# Tuning a nanobody against a GntR-type protein

The target is an HTH gntR-type domain-containing protein, and the binder is a nanobody.

Target sequence: MTSGLGHTIGSQHLALREQVLAELRRRIVDGDYPPGERLTEERLAADFGVSRNPVREALRIVEADGLVVMMPRRGAVVATPDASTVADLFAVRSSLETVAARMAAERATPPDVADLRRLLDSARVATEEDDLSRVAQLNSDLHLRVIDISGNRWLASISAALYLHVHWIFRIGAAHRAPHSWQEHIRLVDAIEARDPDEAEAAAHAHVAAAARAALDNVDESVG

Starting nanobody: QVQLQESGGGLVQPGGSLRLSCAASGFDIDVLAFGWVRQAPGEGREWVSAIRGSDGTTYYADSVKGRFTIARDNVKNTLYLLMDSLKSDDTAVYYCARLFSFYNRNLLDVEYWGQGTQVTVSS

The starting design sits against a mostly helical, heavily charged surface. In CDR1, D28 and D30 form salt bridges with target R118, while V31 and L32 pack nearby. CDR2 meets target D148. In CDR3, R98 pairs with target D141, F100 rests on target L144 and A160, and L108 lies against target L21 and I61. The framework joins in too, with R45, W113 and G114 gathered around target Q19.

Every structure here, and every gain, loss or tie, is computed rather than measured. Residues are numbered sequentially along each chain, not by an antibody scheme. Each trial makes one mutation in the parent, the best design so far.

Trial 1. F102N replaces a CDR3 phenylalanine that has no consistent contact with the target. Should it be adopted, the target is predicted to be held more weakly, so F102 stays. The asparagine hydrogen-bonds to target D148, but binder R52 loses its salt bridge and hydrogen bond to that same residue. The new contact may simply compete with better ones.

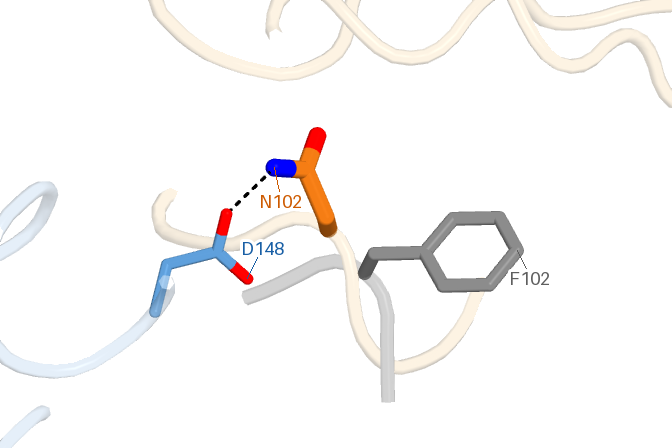
F102N beside target D148, with the old side chain in gray, the new one in orange and the target in blue. Throughout, dashed lines are the polar contacts of just the one model drawn; some don't hold up in repeat predictions, and the text doesn't count them.

Trial 2. V31Y puts a tyrosine in CDR1, where valine nestles against target L119, D141 and R145. Introduced into the parent, it produces a large loss in predicted binding and is dropped. The variant has no reliable modelled placement, so its contacts are unknown. Plausibly the ring is too big for the space.

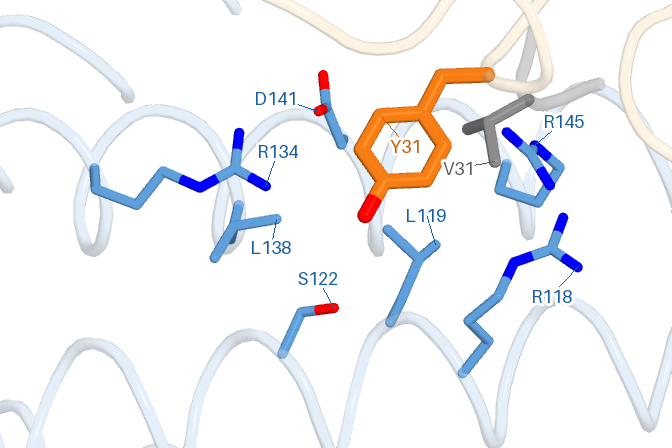
V31Y with target residues including L119, D141 and R145.

Trial 3. D28Y exchanges a CDR1 aspartate, salt-bridged to target R118, for tyrosine. If I had to sum up the prediction in a word, it'd be worse, and by a wide margin. D28 stays. Where this variant sits is uncertain, but a bulky, neutral ring cannot pair charges with an arginine, which may account for the loss.

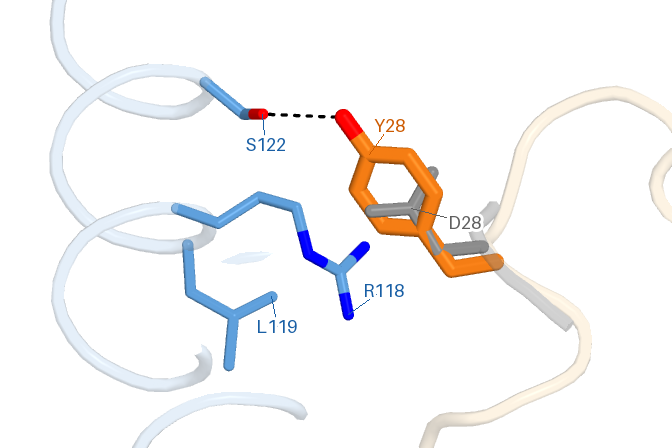
D28Y near target R118, L119 and S122.

Trial 4. N104T alters a CDR3 asparagine that only grazes target S157. It would seem that this leaves predicted affinity about where it was, and the parent is unchanged. Threonine settles against S157. Elsewhere, binder R45 gains a hydrogen bond to the backbone of target A15, and binder V31 slips off target R145. These small changes may cancel.

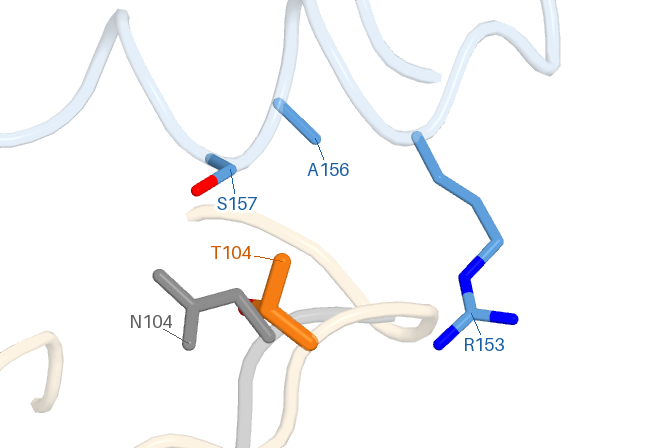
N104T alongside target R153, A156 and S157.

Trial 5. D30E lengthens a CDR1 acid that pairs with target R118 but also lies near the negative charge of target D115. With this mutation adopted, the target is expected to be held more tightly, and the variant becomes the parent. Glutamate keeps the salt bridge without the close approach to D115, so its extra methylene probably eases repulsion. The whole nanobody also shifts. Its V31 now packs against target D115 and R118 and trades packing on target R145 for a backbone hydrogen bond, its L32 leaves target L144, and its R52 loses the salt bridge to target D148. The gain may therefore reflect more than the local change.

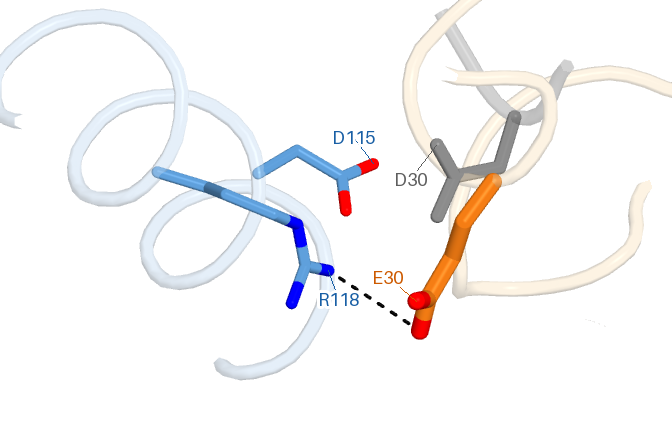
D30E with target D115 and R118.

Trial 6. V31R places a long, positive side chain where valine now touches target D115, R118 and L119 and bonds through its backbone to target R145. In the parent, it produces a steep fall in computed binding, and valine is retained. No dependable bound structure emerges. Arginine, like tyrosine, is much larger than valine, so crowding could explain both results, perhaps compounded here by the nearby target arginines.

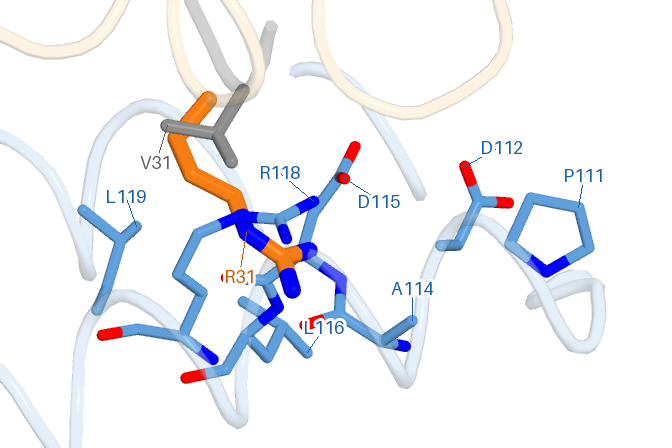
V31R laid onto the parent's pose, among target residues including D115, R118 and L119.

Trial 7. L32N swaps a CDR1 leucine, now resting against target D141, for a polar residue of similar shape. The short verdict on predicted binding is far worse, so leucine stays. The complex is too uncertain to read contacts from. Leucine may supply nonpolar packing or support the loop's shape in a way an amide cannot.

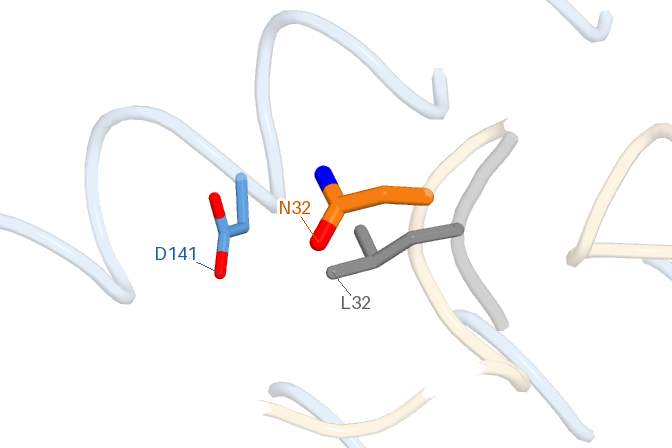
L32N superimposed on the parent's pose, next to target D141.

Trial 8. R52Y replaces a CDR2 arginine that forms a salt bridge with target D112, touches target D148 and bonds to its backbone, and sits close to the positive target R145. It would seem that the mutation leaves modelled affinity higher, and it joins D30E in the parent. Tyrosine hydrogen-bonds to R145 and packs against both R145 and D148. Turning a repulsive neighbor into a partner likely outweighs the lost salt bridge. Among other adjustments, binder D55 reaches target P111 and binder E111 bonds to target Q137, while binder F100 loses touch with target S159 and Y163.

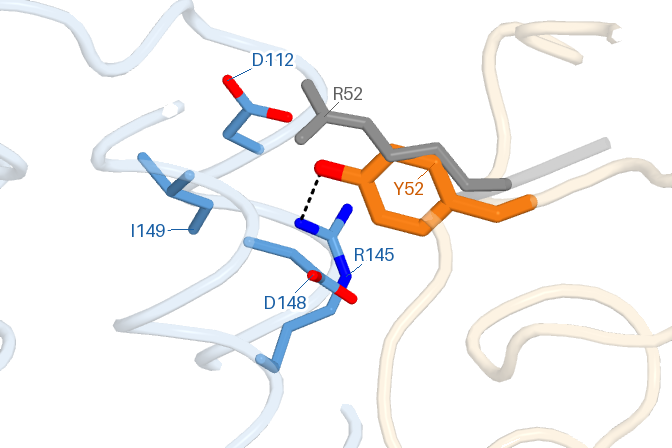
R52Y among target D112, R145, D148 and I149.

Trial 9. T57R puts arginine in place of a CDR2 threonine with no lasting target contact. Should it be adopted, the target is predicted to be held about equally tightly, so it is not carried forward. The arginine does form a salt bridge with target D112. That pairing may only just repay the cost of shedding water and pinning down a flexible side chain.

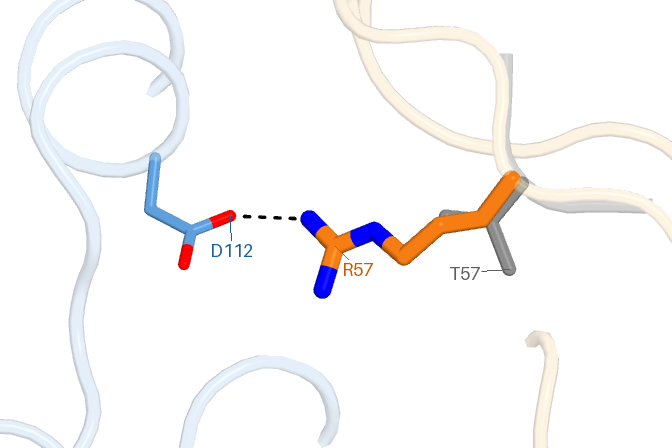
T57R and target D112.

Trial 10. R98K changes the CDR3 arginine paired with target D141 into lysine. Introduced into the parent, it produces a gain in predicted binding and is kept alongside D30E/R52Y. Lysine makes the same salt bridge, and the contacts do not explain why it does better.

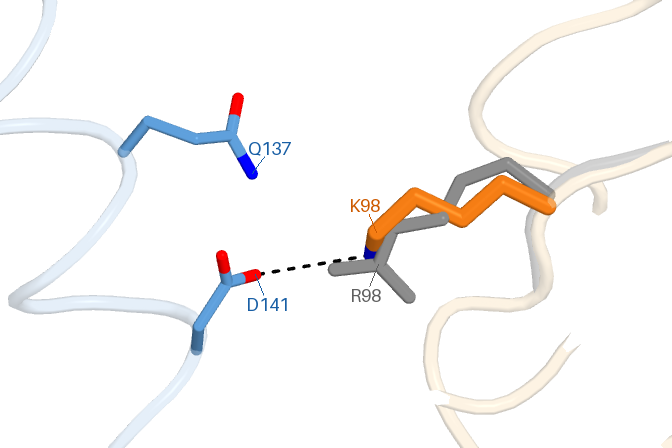
R98K near target Q137 and D141.

Trial 11. Y103R replaces a CDR3 tyrosine that lies against target D148 and R153. In a word, the computed result is worse, and the parent stands. Arginine hydrogen-bonds with D148 and touches target G151, but the tyrosine's packing is gone. Binder D55 also leaves target P111, and binder F100 leaves target L164. The new polar contacts seem a poor substitute for a broad, flat ring.

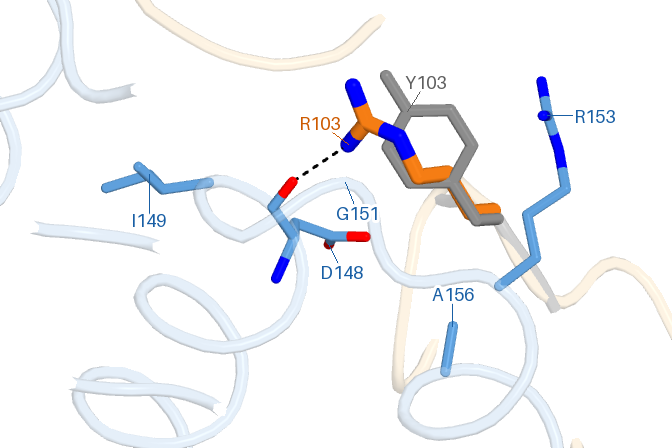
Y103R with target residues including D148, G151 and R153.

Trial 12. G26I adds a branched side chain to a CDR1 glycine whose backbone hydrogen-bonds to target R134. This appears to leave predicted affinity essentially where it was, so glycine remains. Isoleucine makes the same bond, and a contact that runs through the backbone may care little about the side chain.

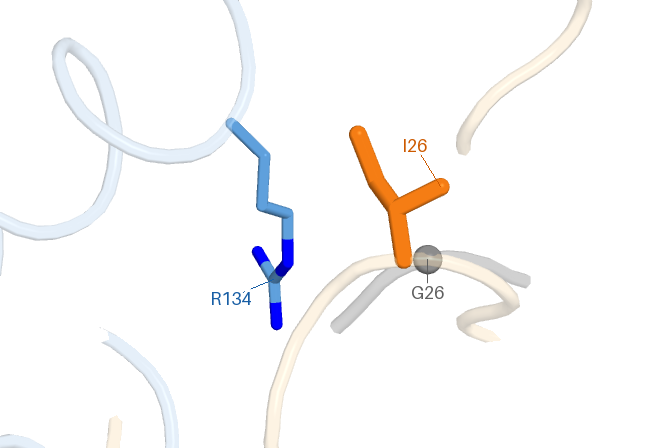
G26I beside target R134.

Trial 13. S54V replaces a CDR2 serine that hydrogen-bonds to target D115 through both its backbone and its hydroxyl. Were it adopted, the modelled hold on the target would be weaker, so serine stays. Valine keeps the backbone bond and leans on D115, but has no hydroxyl to offer. The likely cost is a carboxylate left facing methyl groups where it had a hydrogen-bond donor.

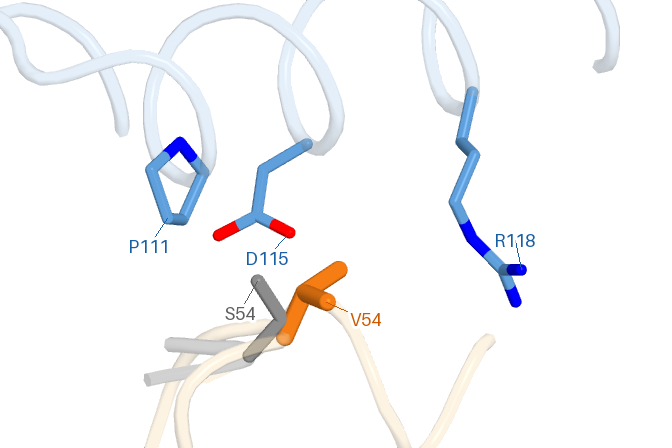
S54V near target P111, D115 and R118.

Trial 14. Y103V puts a small, nonpolar residue in place of the tyrosine covering target D148 and R153. Made in the parent, it produces a loss in predicted binding and is set aside. Valine still touches R153, and its backbone bonds to both target residues, but it does not pack against D148. Arginine lost that packing too, which suggests that the ring's shape and reach matter here.

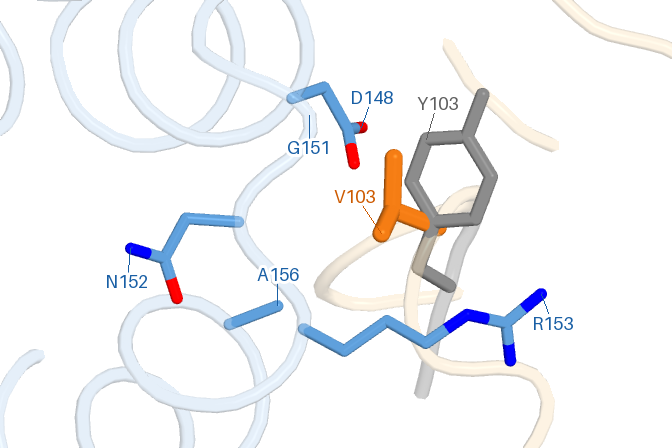
Y103V with target residues including D148, R153 and A156.

Trial 15. L108D substitutes an acid for a CDR3 leucine that sits against target L21 and bonds through its backbone to target R25. If I had to sum up predicted binding, it'd be much worse, and leucine stays. Aspartate keeps both contacts and adds a salt bridge to target R17, yet it also lies near the negative target E18. Binder R45 lets go of target Q19, and binder F100 of target L164. Placing a charge against a hydrophobic residue and beside another acid probably costs far more than the salt bridge returns.

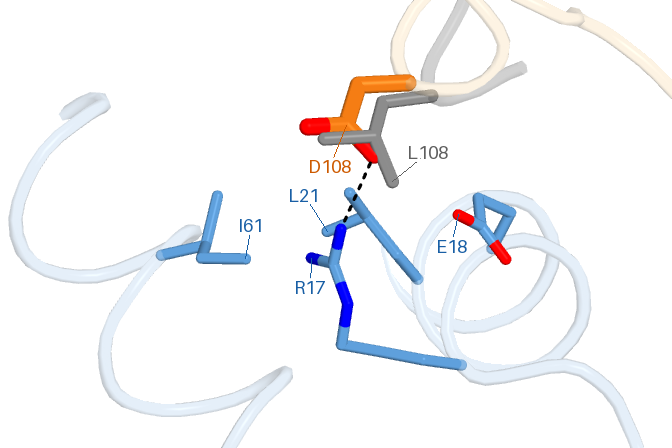
L108D among target R17, E18, L21 and I61.

The best design overall is D30E/R52Y/R98K, which is predicted to bind far better than the start and has a confidently modelled interface.

Final nanobody: QVQLQESGGGLVQPGGSLRLSCAASGFDIEVLAFGWVRQAPGEGREWVSAIYGSDGTTYYADSVKGRFTIARDNVKNTLYLLMDSLKSDDTAVYYCAKLFSFYNRNLLDVEYWGQGTQVTVSS

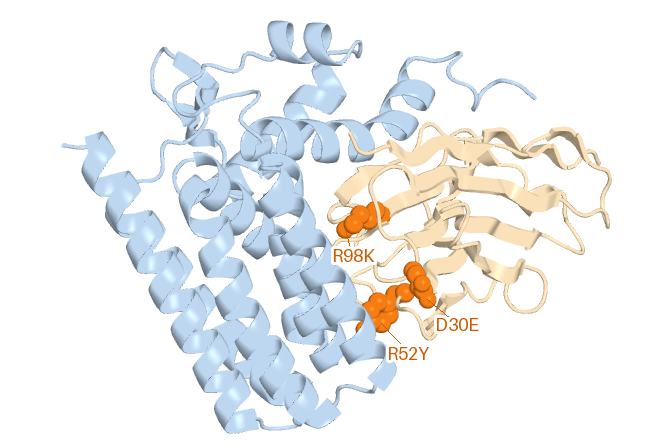
The whole final complex, with the target in pale blue, the nanobody in pale orange and the D30E/R52Y/R98K side chains as orange spheres.

So what does this target want from a binder? In CDR1, the predictions favor acids at 28 and 30 facing target R118, with glutamate preferred at 30, followed by a compact valine at 31 and a nonpolar leucine at 32. In CDR2, they favor tyrosine at 52 against target R145 and D148, and a small hydrogen-bond donor at 54 for target D115. In CDR3, they favor lysine at 98 for target D141, phenylalanine over asparagine at 102, an aromatic ring at 103 across target D148 and R153, and leucine at 108 against target L21. Binder F100, Y112 and the framework residues around target Q19 also carry the modelled interface, though no trial varies them.

The predictions argue against bulk at binder position 31, polar replacements for the leucines at 32 and 108, and like charges facing each other across the interface. They also give little reward for a new salt bridge alone: on this charged surface, the mutations that relieve a repulsion fare better than those that add a charge pair.